# Reading the interface of a minibinder for MED27

The target is MED27 from Mytilus, possibly a single domain of it: MTLNLFPSTNETTVETVLNSLEKHLPDTSITVSRPNGSSCVLQITLSKTLKAVCVLRGFLIEYVNVKGYNEDFLSNDGKIDLWSKSRYKVFEKVSDLMMAGIQHYYYPQMPEITIRTFIQQWFNSYKTLFSAPCSKCGKHLQGGLPPVWRDFRTLAPLHDGCR

The starting minibinder is: GEEEKRKRIREKLEDYKNFAPLLLLIIGRFEKTPKGLKIIRSYLKVFKEYIKELKAEADDDDKDVLDQLDALLKFVDKQAKKLGLNVN

Modelled complex:
């Protein structure tokens, strides 16, 4: 049974969801490309903190590579470089932890919720990477790193050694 | 033992050397506001404490490690002085 008396062009595309997210996330910029026509590549920037490239299959994020806001994702020939690691150890670590976040928010039966929750909650929680102290020890720096971990339930920032 | 201790010290030294360029990024991000300067001071103070701790743990005759830790201390003091921050 349908309750929609006025049918619309209700096409829920990745682009539509991402545009909606960007409008509601003032520190986040999202650029979408489809270099081979089907797979989607996102470039996401958290203002003055970090950038990421994400590879999507449908609504599901398969891969994330994180770099600093002063870095780029360009290869020598000007094409998007998905694979080169950040020159900063902190962003290599954040890349690994983003992959853990993908697994935590993996709801394949609800793919729009999956990508919306990951970007809006997990990814966006890193806007405080350098500014928030660890929720356990109260300090910004431990062992050469800021609090790179986020609690899956509360999103509280924690050092790797404090979690 | 002694070999594991020396390996641990060298690993920490590398972590601290890797943090120094990141600290410059953090400084550039936050130096323009009083709240940001407090964040920078927190990073500088803790980093200086960690460098001093590691220097105290290092063997007195390991000149390469001690020279690099002294260079890191000078780096921290230089950044603090440029910004008018007390990290002692």
């Amino acid at each position: 049974m349908t309750l929609n008396l006025f049918p619309s062009t209700n096409e829920t595309t990745v682009e539509t969801v991402l545009n909606s997210l960007e409008k509601h996330l003032p520190d986040t910029s999202i650029t979408v490309s489809r270099p081979n026509g089907s797979s989607c590549v996102l470039q996401i920037t958290l203002s003055k903190t970090l950038k990421a490239v994400c590879v999507l299959r449908g609504f599901l994020i398969e891969y994330v590579n994180v770099k600093g806001y002063n870095e780029d994702f360009l290869s020598n020939d000007g094409k998007i470089d998905l694979w080169s690691k950040s020159r900063y150890k902190v962003f290599e670590k954040v890349s690994d932890l983003m992959m853990a976040g993908i697994q935590h928010y993996y709801y394949p039966q609800m793919p729009e919720i999956t990508i919306r929750t990951f970007i809006q909650q997990w990814f966006n929680s890193y806007k405080t990477l350098f500014s928030a102290p660890c929720s356990k020890c109260g300090k910004h720096l431990q062992g050469g790193l800021p609090p790179v971990w986020r609690d899956f339930r509360t999103l509280a920032p924690l050092h790797d050694g404090c979690r | 033992g002694e070999e594991e201790k020396r390996k641990r010290i060298r690993e920490k030294l590398e972590d601290y050397k890797n943090f120094a360029p990141l600290l410059l990024l953090i400084i550039g991000r936050f130096e323009k506001t009083p709240k940001g300067l407090k964040i920078i001071r927190s990073y500088l103070k803790v980093f200086k404490e960690y460098i001093k701790e590691l220097k105290a743990e290092a063997d007195d005759d390991d000149k390469d490690v001690l020279d690099q830790l002294d260079a890191l201390l000078k780096f921290v003091d230089k950044q603090a002085k440029k910004l008018g921050l007390n990290v002692n």

Every structure and outcome here is a computational prediction, and none was measured in an experiment.

## Helix 1 beside target Phe130 and Ser131

The first variant, p.Phe30Ile in binder helix 1, scores below the starting design, which remains the baseline. Binder Phe30 rests against Phe130 and Ser131 in a target helix. With isoleucine, the binder cannot be placed reliably, so there are no new contacts to interpret. The broad aromatic ring may cover this patch better than a smaller, branched side chain.

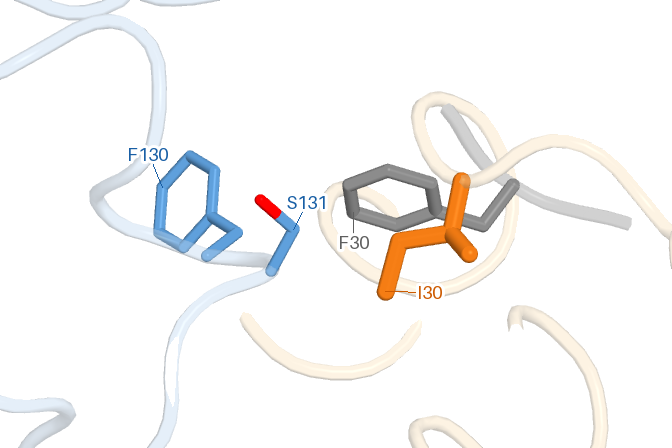
The p.Phe30Ile site beside target Phe130 and Ser131, with the old side chain gray, the new one orange and target residues blue. Throughout, dashed lines are the polar contacts of just the one model drawn; some don't hold up in repeat predictions, and the text doesn't count them.

At the same position, p.Phe30Arg is expected to hurt. The binder adopts a different pose, in which Arg30 finds no lasting partner on the target. Arginine is long enough to reach, but its flexible, charged side chain is probably a poor substitute for a ring lying against target Phe130. Phe30 stays.

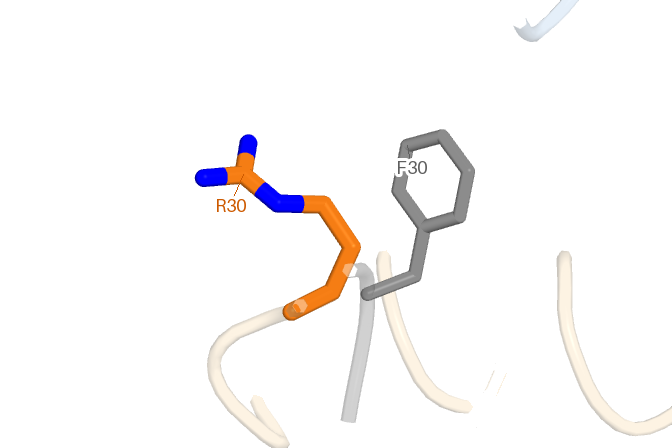
The p.Phe30Arg site, with the old binder laid onto the new pose and no target residue near enough to draw.

## Around target Gly143, Lys48 and Lys89

In binder helix 2, p.Tyr50His is expected to enhance affinity greatly. Tyr50 lies against target Leu141 and Gln142 and hydrogen-bonds to the Leu141 backbone, whereas His50 only grazes those residues and Gly143. Elsewhere, binder Asn18 gains contact with target Tyr88 and hydrogen bonds to the backbone of Arg87 and Lys89, while binder Leu25 loses target Tyr69.

The local contacts do not explain the gain. One reading is that the smaller ring lets the whole binder settle differently, which is a reason always to look beyond the substituted site. His50 joins the baseline.

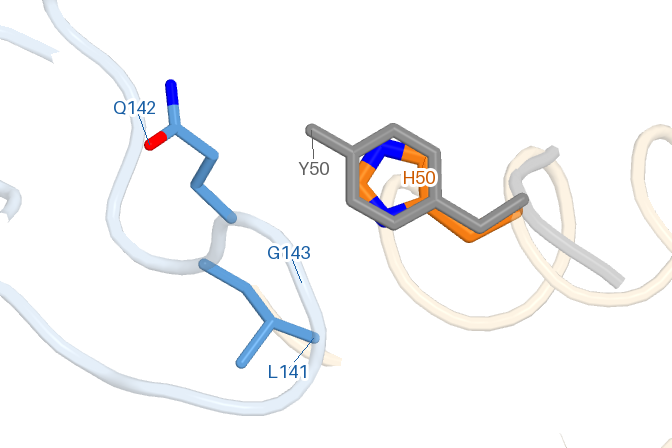
The p.Tyr50His site with target Leu141, Gln142 and Gly143.

Together, p.Asn18Asp and p.Arg29Lys in helix 1 score above the baseline, and both are carried forward. Asp18 trades the asparagine's backbone hydrogen bonds for a salt bridge with target Lys89. Lys29 keeps the arginine's hydrogen bonds to target Thr49 and the Lys48 backbone, and adds contact with Tyr69. Binder Leu25 also gains target Tyr69 and Phe91. Charge pairing and closer seating of the helix are both plausible reasons, but neither substitution can be credited alone.

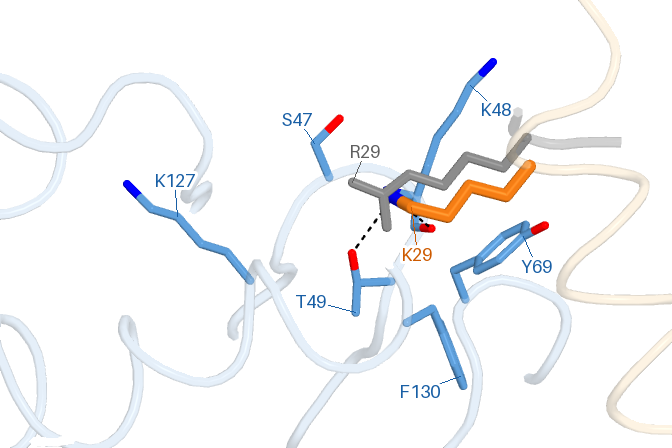
The p.Arg29Lys site with target Ser47, Lys48, Thr49, Tyr69, Lys127 and Phe130.

Earlier in helix 1, p.Asp15Thr is predicted to be harmless but no help, and is not kept. Asp15 forms a salt bridge with target Lys89, while Thr15 merely brushes target Gly143 and Gly144. Losing the bridge may cost little because binder Asp18 already pairs with the same lysine.

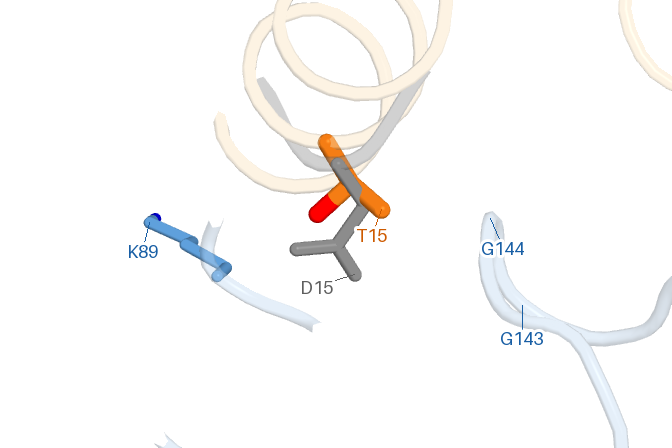
The p.Asp15Thr site with target Lys89, Gly143 and Gly144.

## Where target Phe130 meets the His140 loop

The helix 2 substitution p.Tyr43Gln scores far below the baseline. Tyr43 nestles among target Phe130, His140, Leu141 and Pro146 and hydrogen-bonds to the Phe130 backbone. The glutamine variant yields no trustworthy model of the complex. An amide can form hydrogen bonds, but it probably lacks the reach and ring surface to span the target's helix and loop.

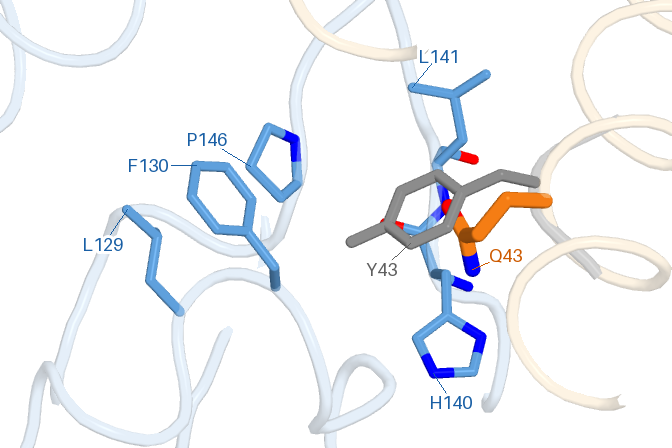
The p.Tyr43Gln variant laid onto the earlier design's pose, with target Leu129, Phe130, His140, Leu141 and Pro146.

With p.Tyr43His, affinity is expected to fall sharply. Again the binder's placement is too uncertain to assign contacts. Histidine is aromatic, but it is shorter and more polar than tyrosine, and may neither fill this space nor reach the target Phe130 backbone. The same exchange is favored at binder position 50, so its value depends on the surroundings.

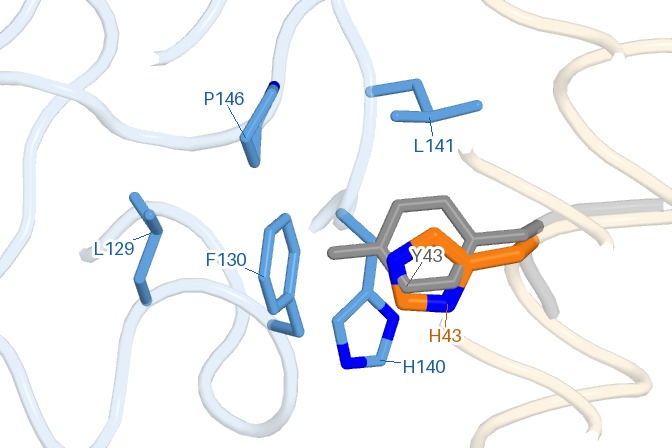
The p.Tyr43His site with target Leu129, Phe130, His140, Leu141 and Pro146.

Back in helix 1, p.Ile26Met is predicted to be harmful. Both side chains touch target Phe130, but binder Asp18 loses its salt bridge to target Lys89, and binder Ser42 no longer packs against target His140. A different shape at position 26 may shift the binder enough to disturb distant contacts. Ile26 is retained.

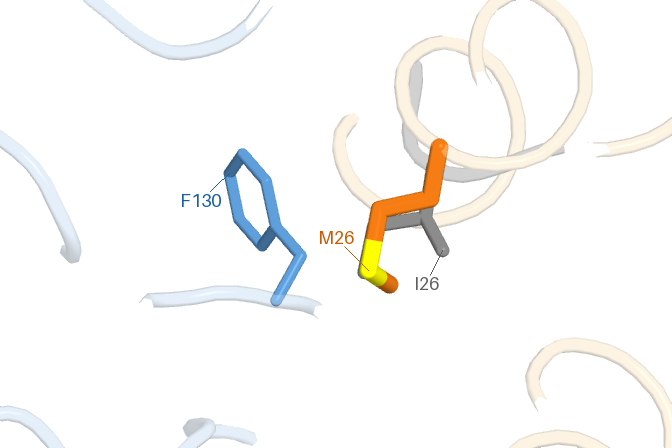
The p.Ile26Met site with target Phe130.

The variant p.Tyr43Leu is expected to hurt badly. No dependable pose emerges to compare with the tyrosine's fit against target Phe130 and the neighboring loop. Leucine is hydrophobic but has neither ring nor hydroxyl. Taken with glutamine and histidine, it suggests that the site needs tyrosine's length, flat surface and hydrogen bonding together. Tyr43 stays.

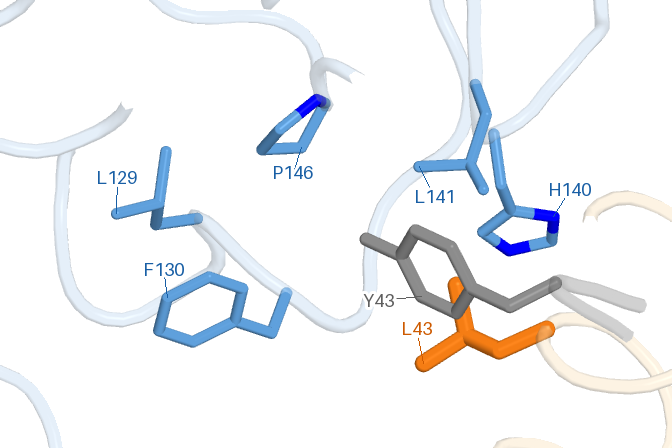
The p.Tyr43Leu site with target Leu129, Phe130, His140, Leu141 and Pro146.

One turn along helix 2, p.Val46Gln is predicted to be helpful and enters the baseline. Val46 touches only target Leu141. Gln46 lies against target Lys139 and hydrogen-bonds to the backbone of His140 and Leu141. Binder His50 also settles onto Leu141, although binder Ile39 and Ser42 lose their packing against His140. Loops often leave backbone groups unpaired, and the longer, polar glutamine seems well placed to use them.

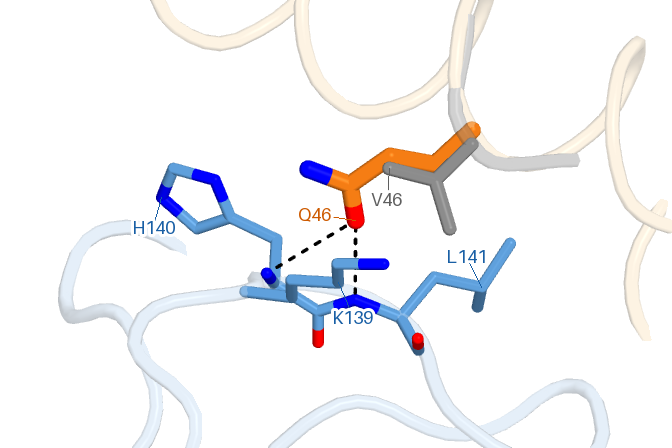
The p.Val46Gln site with target Lys139, His140 and Leu141.

Also in helix 2, p.Ile39Val scores about level with the baseline and is not adopted. Ile39 rests on target Ser131, whereas valine, one carbon shorter, only skims Phe130, Ser131 and His140. Binder Lys29 picks up contact with target Tyr69. Either the packing at position 39 contributes little, or the gain elsewhere offsets its loss.

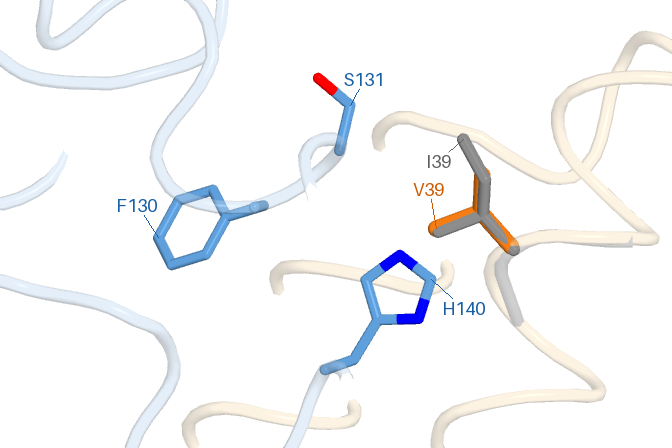
The p.Ile39Val site with target Phe130, Ser131 and His140.

Combining p.Tyr16Ala and p.Ile26Leu in helix 1 is expected to reduce affinity substantially, so neither is kept. Ala16 gives up the tyrosine's faint contact with target Gly143 and Gly144, while Leu26 still meets target Phe130. Binder Gln46 gains packing on target Leu141, but binder Phe19, Leu25 and Lys29 lose theirs on target Gly144, Phe91 and Lys48, respectively. Losses spread along helix 1 suggest that it sits differently, and either substitution could be responsible.

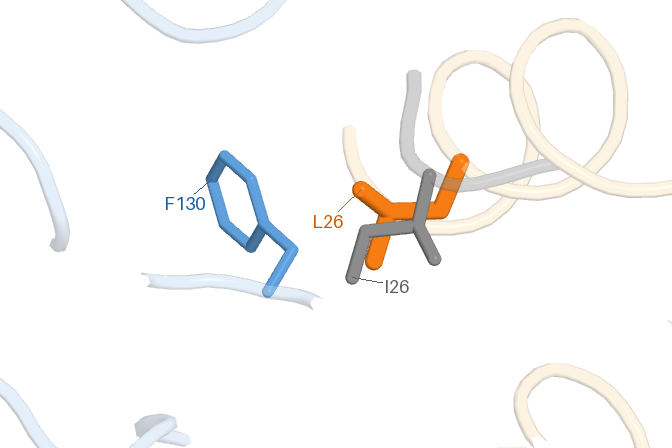
The p.Ile26Leu site with target Phe130.

## The target's Tyr88 and Leu141 surfaces

A variant with p.Pro21His in helix 1 and p.Gln46His in helix 2 scores below the baseline and is set aside. Pro21 hardly reaches target Tyr88, while His21 touches and hydrogen-bonds to target Arg87. His46 lies against target Lys139 and Leu141 but lacks the glutamine's bonds to the loop backbone. That loss may outweigh the new contact, though the pairing leaves the cause open.

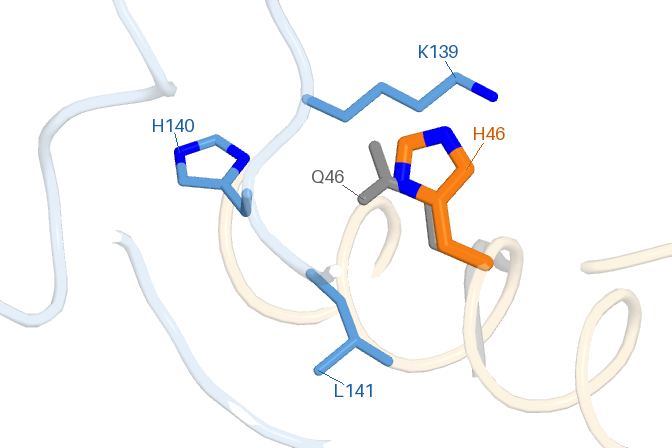
The p.Gln46His site with target Lys139, His140 and Leu141.

On its own, p.Leu25Arg in helix 1 is expected to hurt. Leu25 sits against target Tyr69, Asn70 and Phe91. Arginine keeps Asn70 and gains packing and a hydrogen bond with target Tyr88, but leaves Tyr69 and Phe91. The new bond apparently does not repay the lost nonpolar contact with those rings, and Leu25 remains.

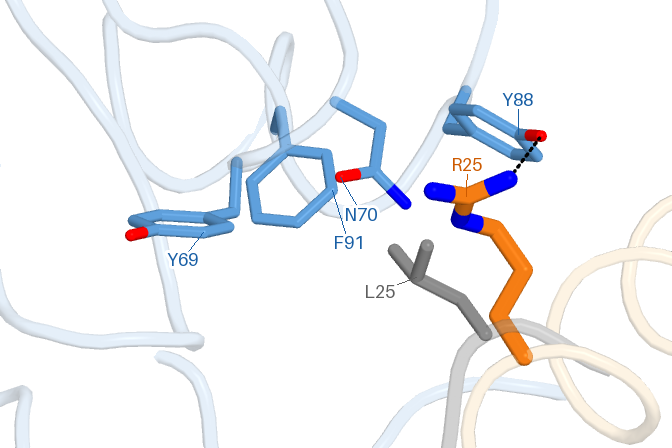
The p.Leu25Arg site with target Tyr69, Asn70, Tyr88 and Phe91.

The helix 1 pair p.Phe19Leu and p.Leu25Met is predicted to be very harmful and is dropped. Leu19 reaches target Leu141 and Gly144 as phenylalanine does. Met25 keeps target Phe91 but exchanges Tyr69 and Asn70 for Phe130. Target Leu141 loses packing from binder Phe47 and gains it from binder Gln46. Both substitutions preserve hydrophobicity, so shape probably matters, though their shares of the effect are unknown.

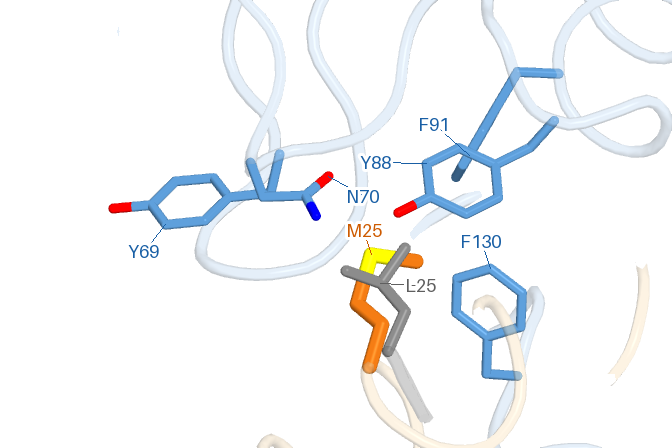
The p.Leu25Met site with target Tyr69, Asn70, Tyr88, Phe91 and Phe130.

With p.Asp15Tyr in helix 1 and p.His50Glu in helix 2, predicted affinity is essentially unchanged, and the baseline stands. Asp15 by now only grazes target Gly143 and Gly144, whereas Tyr15 lies against target Lys89 and Leu145. Glu50 keeps the histidine's contact with target Leu141, adds Gln142 and hydrogen-bonds to the backbone of Gly143 and Gly144. Binder Tyr16 and Asp18 also gain contacts, while binder Leu25 loses target Phe91. Extra contacts need not help, perhaps because polar groups must shed water to make them.

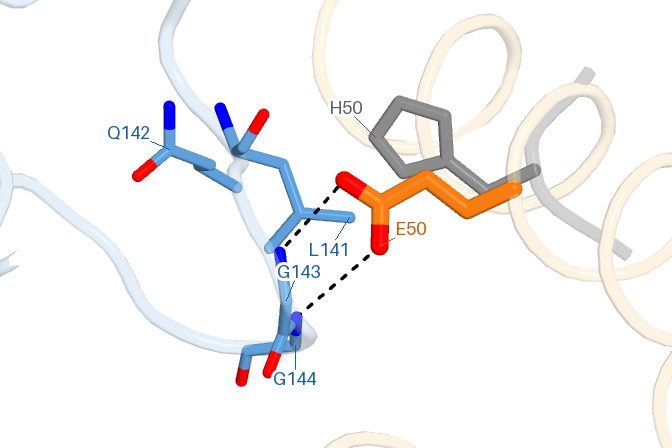
The p.His50Glu site with target Leu141, Gln142, Gly143 and Gly144.

Pairing p.Phe19Leu in helix 1 with p.Ser42Ala in helix 2 is expected to reduce affinity, and neither is carried forward. Leu19 still touches target Leu141 and Gly144, but Ala42 lacks the hydroxyl that bonds serine to target His140. Binder Phe47 loses Leu141, as in the other Leu19 variant. This hints that Phe19 supports the packing around Leu141, although neither variant isolates its effect.

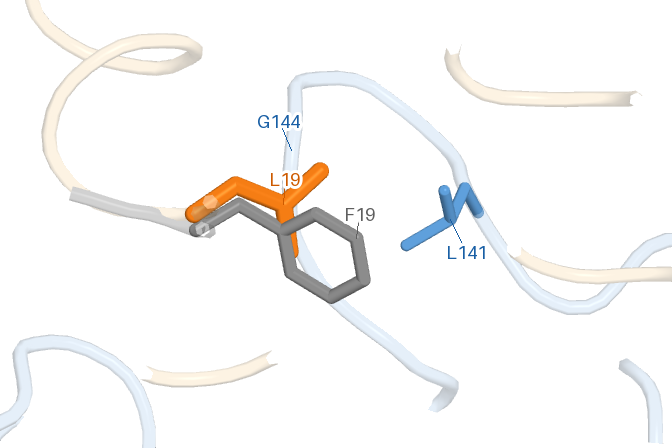
The p.Phe19Leu site with target Leu141 and Gly144.

## The interface as a whole

The best design carries p.Asn18Asp, p.Arg29Lys, p.Val46Gln and p.Tyr50His. It scores far above the starting design, and its interface is predicted with confidence.

Its sequence is: GEEEKRKRIREKLEDYKDFAPLLLLIIGKFEKTPKGLKIIRSYLKQFKEHIKELKAEADDDDKDVLDQLDALLKFVDKQAKKLGLNVN

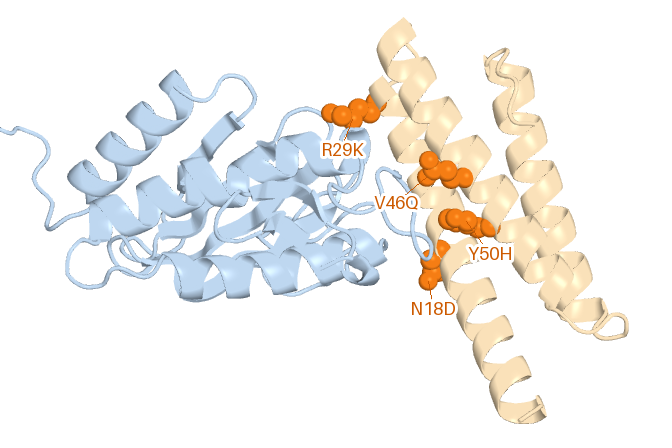
The whole final complex, with the target pale blue, the binder pale orange and side chains that differ from the start as orange spheres.

The predictions favor a binder with closely fitted aromatic and nonpolar side chains around target Phe130: tyrosine at binder position 43 above all, phenylalanine at 30 and isoleucine at 26. Leucine at 25 suits the aromatic patch of target Tyr69 and Phe91. Binder Leu22 lies against target Tyr88, Val90 and Phe130, and binder Phe19 and Phe47 cover target Leu141, though none of these is tested alone.

Around that core, they favor polar side chains: glutamine at 46 to bond with the target's loop backbone, and histidine over the bulkier tyrosine at 50. Aspartate at 18, facing target Lys89, and lysine at 29, facing target Lys48 and Thr49, are favored as a pair. Serine at 42 supplies a hydrogen bond to target His140, while positions 15 and 39 appear to tolerate the changes tried.

The predictions argue against replacing the rings at binder positions 43 and 30, placing arginine at 25, or assuming that one hydrophobic side chain can stand in for another in the core. They also give no reason to trade well-fitted packing for an extra hydrogen bond.